Designing a minibinder for a plasmid stabilization system protein

A lone tryptophan sits at the end of the first strand of our target, a plasmid stabilization system protein from Calycomorphotria hydatis. Arginines lie nearby, and two helices complete the site.

The target sequence is: MGRVRWTSAARQDLVDTLRYLAKENEQAARNFVNRLELKESIYTHQPDMGSFFPGLTDEIRYFVVSGYVVLYVTENDGIAIIRLVHGSRDIASLLS

The starting binder, 71 residues long, is: MKRIEVEIGDGKHILEFDEETGDVTIYWSKPLGEVDKAFLYFFAEVIAKYDEEDVDLDEAFEAFEEFLKSL

Backbone model:
């Protein structure tokens, strides 16, 4: 059984991202969800595939969806997504 | 805690919203599909509106569960 936990901060990040993309292009928001779902499935089953994010602790891994960095940690039966941020942002300062 | 559980074919899909922490957890027994995309949309559209206090969460979860059963 697969499991993914979205922290409150990550949940809000997703909301903000989808609202932003939908304002520009509804299809962009749908494409983002499609790609996110596919990668979520992959990394939930193979969490070690994600690289560690430079400048953060050795527990935090990431994958990328449409230019957004998805930060996650491994849990016993899946992953916990802790943040979803545009790759142009200073991600280390967001988590300090 | 609010919870939706649906069975599609022989797969089970669950969304839990922890009202105390704000965390959303999604579980599945079969590979991801249309239900899991619907969960992402639901959590982005409906739970976000609950945070803004625009929505009756019980009604929203019930309506969404009915929608999922129509898939």
């Amino acid at each position: 059984m697969g499991r993914v936990r979205w922290t409150s901060a990550a949940r809000q990040d997703l909301v903000d991202t989808l609202r932003y993309l939908a304002k520009e292009n509804e299809q962009a928001a749908r494409n983002f969800v499609n790609r996110l779902e596919l990668k979520e499935s992959i990394y939930t089953h193979q969490p070690d595939m994600g690289s560690f994010f430079p400048g953060l602790t050795d527990e935090i891994r990431y994958f990328v969806v449409s230019g957004y960095v998805v930060l996650y940690v491994t849990e016993n039966d899946g992953i916990a997504i802790i943040r979803l941020v545009h790759g142009s942002r200073d991600i280390a300062s967001l988590l300090s | 805690m609010k919870r939706i559980e649906v069975e599609i074919g022989d797969g089970k899909h669950i969304l839990e919203f922890d009202e105390e922490t704000g965390d959303v957890t999604i579980y599945w027994s079969k590979p991801l599909g249309e239900v899991d995309k619907a969960f992402l949309y639901f959590f982005a559209e409906v739970i976000a509106k609950y945070d803004e206090e625009d929505v009756d969460l019980d009604e929203a979860f019930e309506a969404f569960e009915e929608f999922l059963k129509s898939l």

All structures and binding effects here are computer predictions, not laboratory measurements. The binder's third strand pairs with the target's G2, V4 and W6, while its first helix lies against the target's helices. Each candidate mutates the running best, initially this starting binder.

Q: What does F17W/E52K do? Binder F17, on the second strand, grazes target R11, and E52, on the helix, forms a salt bridge with target R19.

A: It scores below the running best. W17 still grazes R11, while K52 hardly reaches R19. Replacing an attraction with like charges is a plausible cost, though W17 may contribute.

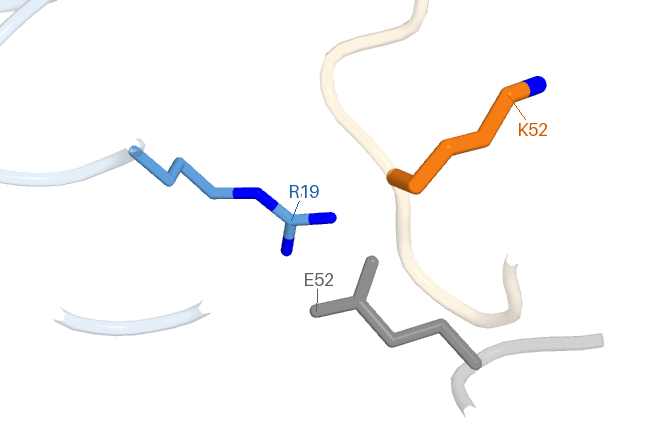
E52K near target R19, with the old side chain gray, the new one orange and target residues blue. Each close-up shows one of several predicted models, with close polar atoms joined by dashes; the text counts only contacts that most of the models share.

Q: How about D23E/D36K? Binder D23, on the pairing strand, bridges to target R5, touches T7 and hydrogen-bonds to the S8 backbone. Helix residue D36 rests against target E37.

A: The ranking is essentially unchanged. E23 keeps R5 and T7 but loses the S8 bond, and K36 adds a salt bridge to target E40. Gain and loss may cancel.

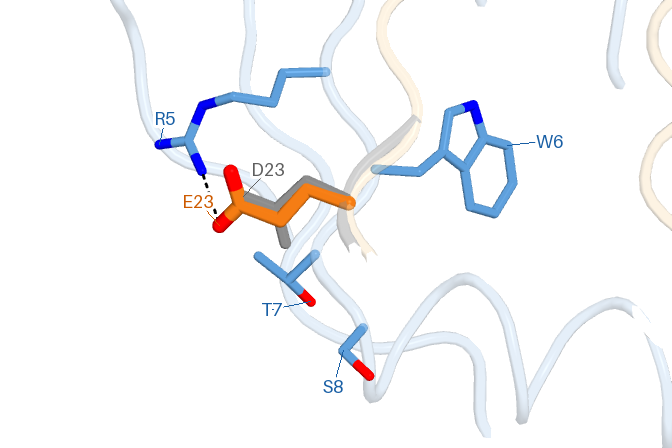
D23E beside target R5, W6, T7 and S8.

Q: And W28Y/D36H? Binder W28 pairs with the target's G2 backbone and packs against G2, R3, V4, T44 and H45. D36 touches target E37.

A: This candidate ties, roughly, with the running best. The smaller Y28 retains only G2, and H36 hydrogen-bonds to target E40. New contacts may offset the lost packing.

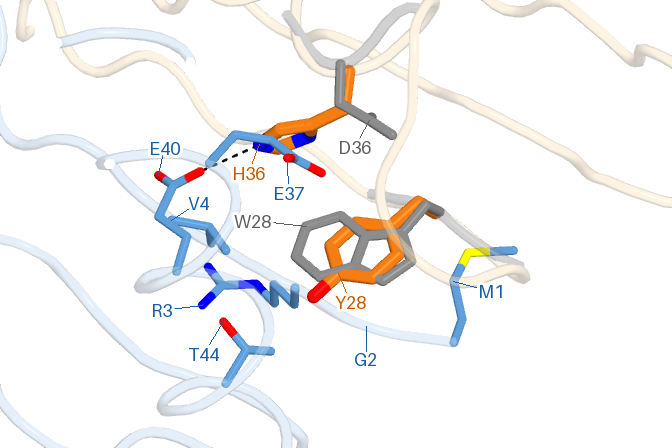
W28Y/D36H with target G2, R3, V4, E37, E40 and T44.

Q: What comes of I26V/E52A? Binder I26 pairs with the backbone of target V4, and E52 bridges to target R19.

A: The pair ranks lower. V26 preserves the pairing, but A52 has no lasting contact, and the helix loses some packing on target W6, R11 and N34. Losing the R19 bridge is again a suspect.

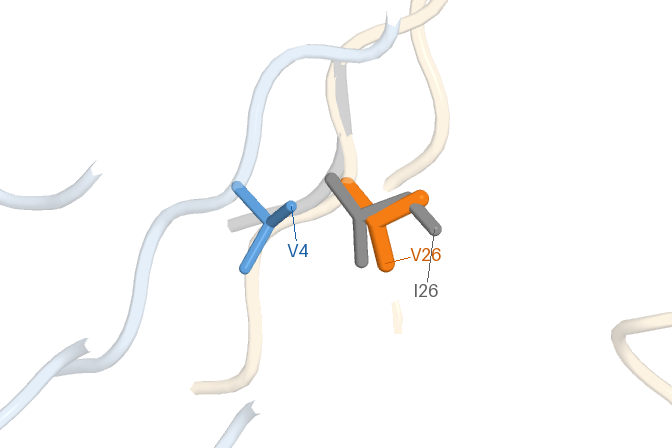
I26V next to target V4.

Q: Where does S29T/A48L land? Binder S29, in a loop, brushes target M1, and helix residue A48 sits against target V15.

A: It comes in below the running best. Both new residues keep those contacts, but binder K37 loses its hydrogen bond to target N34, and L40 leaves target W6. Perhaps branched leucine nudges the helix.

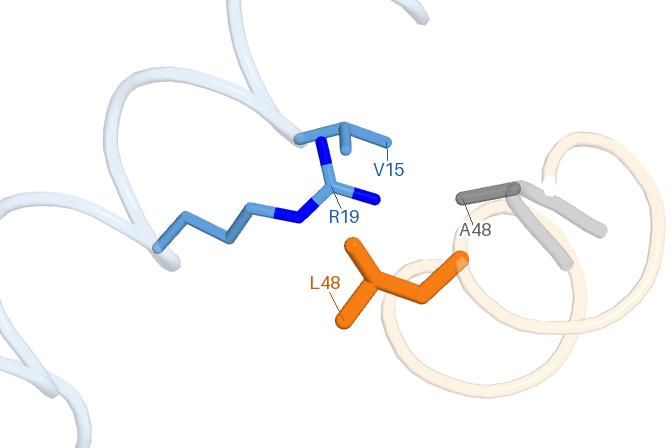
A48L with target V15 and R19.

Q: What about L32M/L40V? Binder loop residue L32 has no stable target contact, whereas L40 nestles among target W6, V33, L36 and E37.

A: The score barely moves. M32 stays clear of the target, and the shorter V40 touches only V33. The contacts don't explain why so much packing is dispensable.

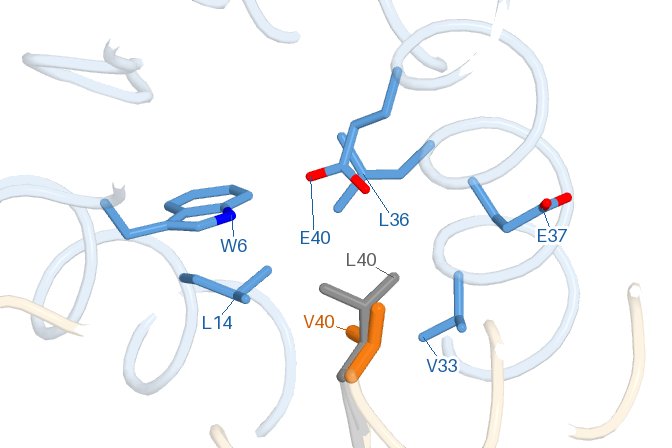
L40V amid target W6, V33, L36 and E37.

Q: Next comes L32M/A48M, changing the same loop residue and the binder alanine against target V15. What happens?

A: It ranks about level. M32 again makes no steady contact, while M48 reaches target V15 and R19. Flexible methionine may fit more easily than leucine, without evident benefit.

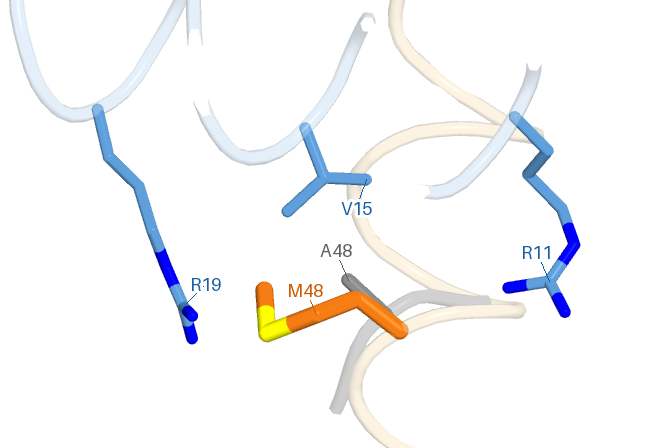
A48M near target R11, V15 and R19.

Q: How does G33P/D51E fare? Binder G33, at the start of the helix, skims target E37, and D51 bridges to target R11.

A: It scores above the starting binder and becomes the running best. P33 still skims E37, E51 keeps the bridge, and binder A44 gains contact with target L14. Proline may steady the helix's first turn, and longer glutamate may reach R11 more comfortably.

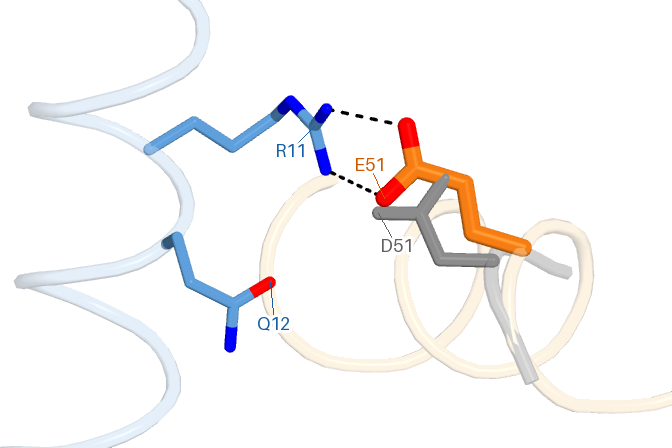
D51E with target R11 and Q12.

Q: What follows from L40P/Y41R? Binder L40 packs among target W6, V33, L36 and E37, and Y41 lies against target R30 and V33.

A: The score falls far below the running best. P40 touches only E37, R41 makes a backbone hydrogen bond to E37, and binder K37 loses its hold on target V33 and its bond to N34. Since valine was tolerated at 40, proline distorting the helix or the loss of tyrosine seems likelier than reduced size.

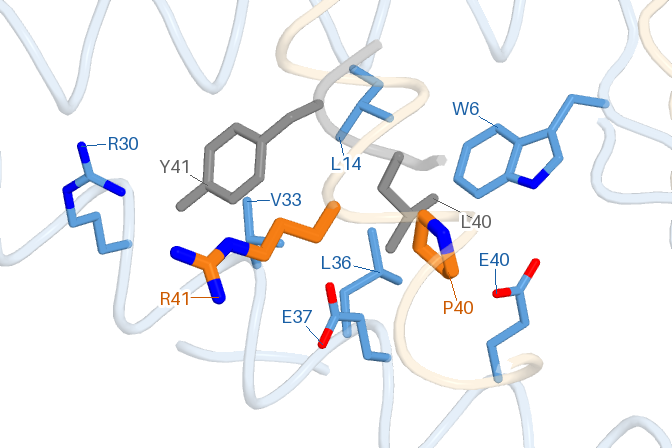
L40P/Y41R facing target W6, R30, V33, L36 and E37.

Q: What of Y27P/S29Q? Binder Y27, on the pairing strand, leans on target R3, and S29 brushes target M1.

A: This one ranks far lower, and the model cannot place the binder with confidence. Proline lacks a backbone amide hydrogen and may disrupt the strand.

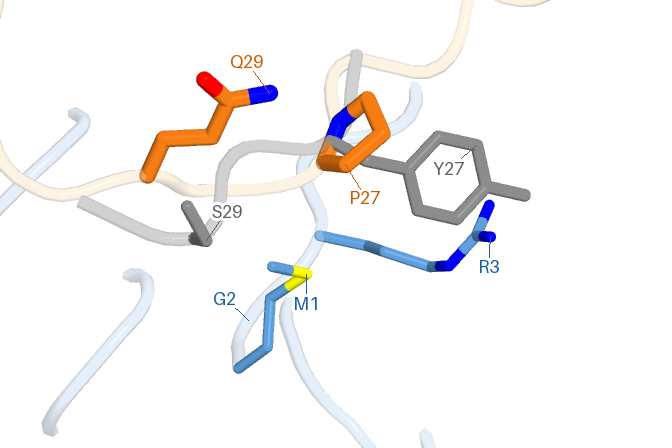
Y27P/S29Q with target M1, G2 and R3.

Q: How does D23L/E51L compare? Binder D23 engages target R5, T7 and S8, and E51 bridges to target R11.

A: It scores far below the running best, with no reliable binding arrangement. Leucine cannot form either salt bridge, a likely cause, though the two losses cannot be separated.

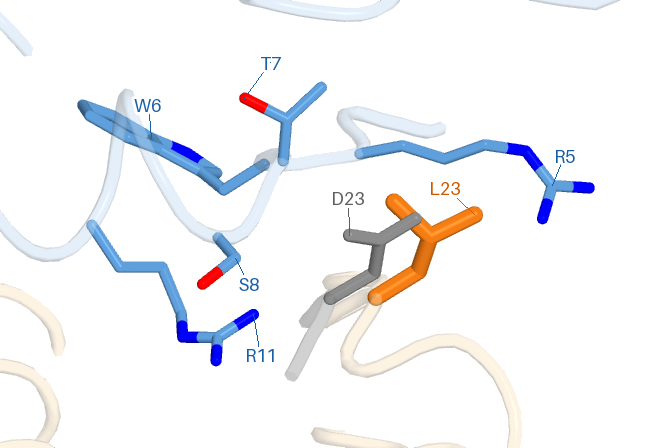
D23L near target R5, T7, S8 and R11.

Q: What happens with D36G/F43M? Binder D36 sits against the like-charged target E37, and helix residue F43 packs on target W6, R11 and L14.

A: The candidate ranks far higher and takes over as the running best. G36 only grazes E37, and M43 keeps W6 and R11. Relieved repulsion may help, but candidates with lysine or histidine at 36 also removed the acid without gaining. Methionine may simply fit better, though neither mutation is tested alone.

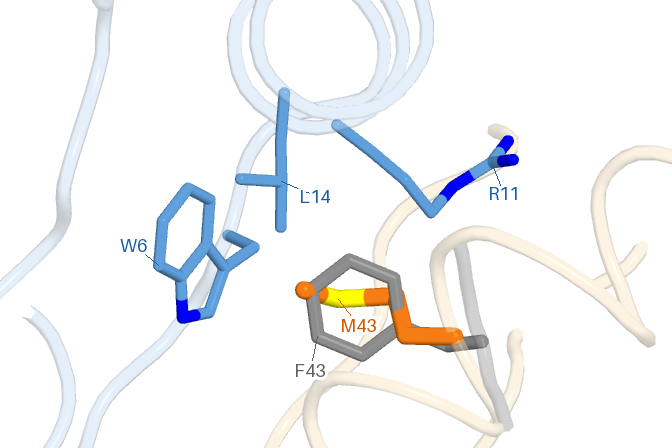
F43M against target W6, R11 and L14.

Q: And F17W/I47V? Binder F17 and helix residue I47 both make only glancing contact with target R11.

A: Together they rank lower. V47 now packs on R11 and W17 still grazes it, so the contacts offer no explanation. Both candidates containing W17 lose ground, hinting that its bulk is unwelcome.

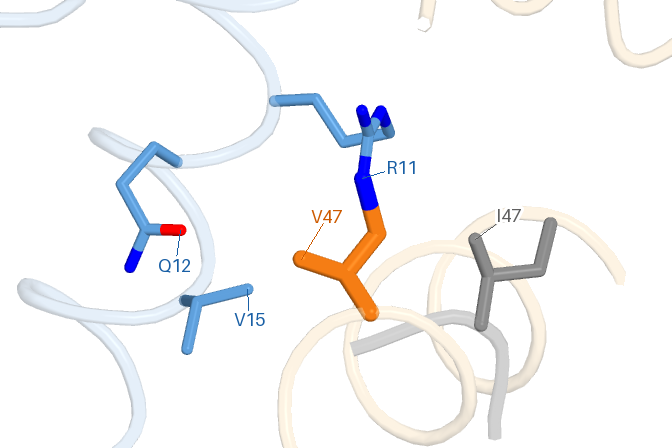
I47V near target R11, Q12 and V15.

Q: What is the effect of T25D/E51D? Binder T25, on the pairing strand, touches target R3 and R5, and E51 bridges to target R11.

A: The result is a score below the running best. D25 gains a salt bridge to R3 and D51 keeps the one to R11, but binder V24 loses its R11 packing. The shorter acid at 51 may hold that arginine less favorably.

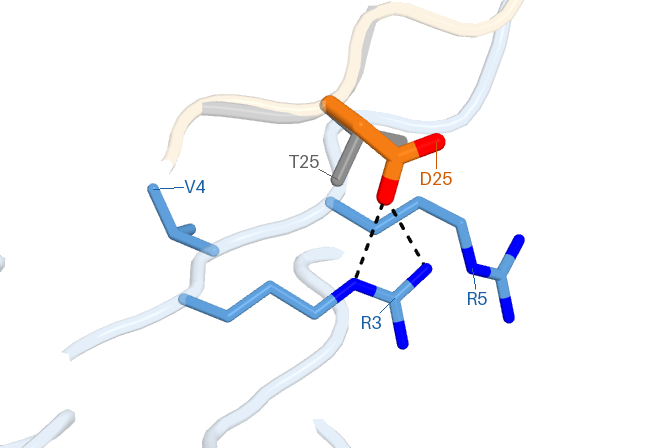
T25D beside target R3, V4 and R5.

Q: How does F17T/T25D do? Binder F17 skims target R11, while T25 lies against target R3 and R5.

A: There is no real change in rank. T17 has no steady contact, and D25 again bridges to R3. This points to E51D as the previous candidate's problem, unless T17 compensates here.

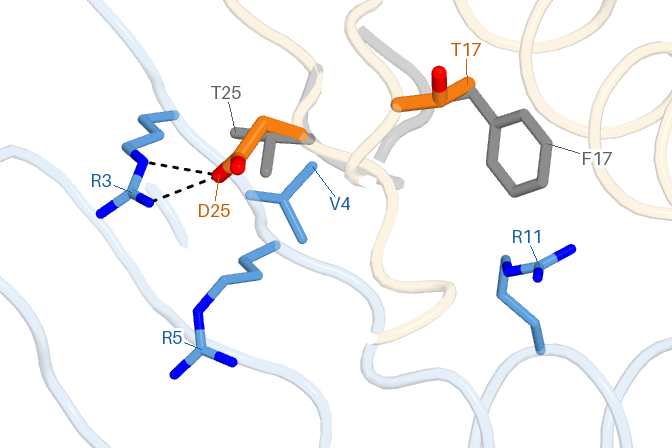
F17T/T25D with target R3, V4, R5 and R11.

Q: What does K37G/E51Q bring? Binder K37, on the helix, packs along target V33, N34 and E37 and hydrogen-bonds to N34. E51 bridges to target R11.

A: It ranks lower. G37 barely meets V33 and E37, and Q51 offers R11 a hydrogen bond without the charge. Binder Y41 gains contacts with target L18, A29 and R30, apparently too little to compensate.

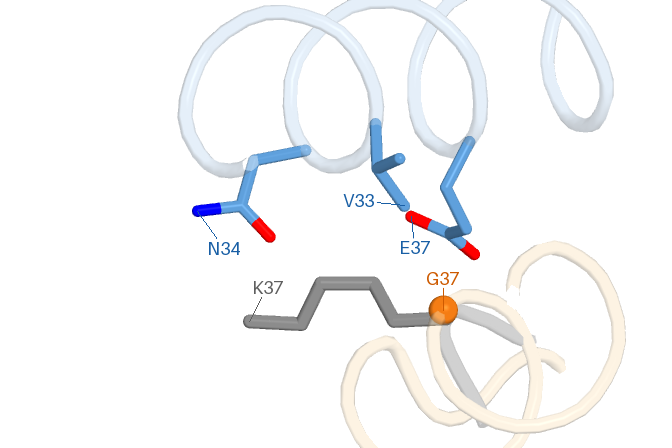
K37G opposite target V33, N34 and E37.

The overall best carries G33P/D36G/F43M/D51E. It scores far above the starting binder, and its interface is predicted with confidence.

Its sequence is: MKRIEVEIGDGKHILEFDEETGDVTIYWSKPLPEVGKAFLYFMAEVIAKYEEEDVDLDEAFEAFEEFLKSL

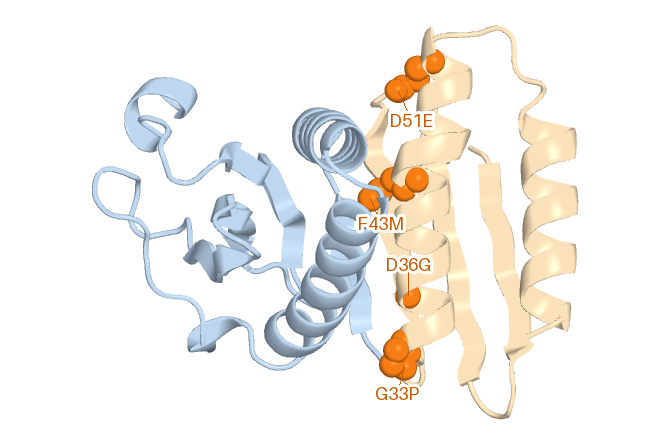
The final complex, with the target pale blue, the binder pale orange and side chains that differ from the start as orange spheres.

The predictions favor a binder whose residues 24, 26 and 28 pair with the target's first strand, with acids facing the target's arginines: aspartate or glutamate at 23 for R5, glutamate at 51 for R11, and glutamate at 52 for R19. An extra acid facing R3 brings no evident gain.

Along the binder helix, they favor hydrophobic side chains at 40 and 43 near target W6, with methionine at 43 and glycine at 36 succeeding as a pair. Lysine at 37 and tyrosine at 41 cover target V33, and alanine suffices at 44 and 48 against target L14 and V15. Proline is accommodated at the helix's start. Because mutations come in pairs, the warnings are inferences: avoid proline within the helix or pairing strand, tryptophan at 17, leucine at 48, and removing the acids that meet the target's arginines.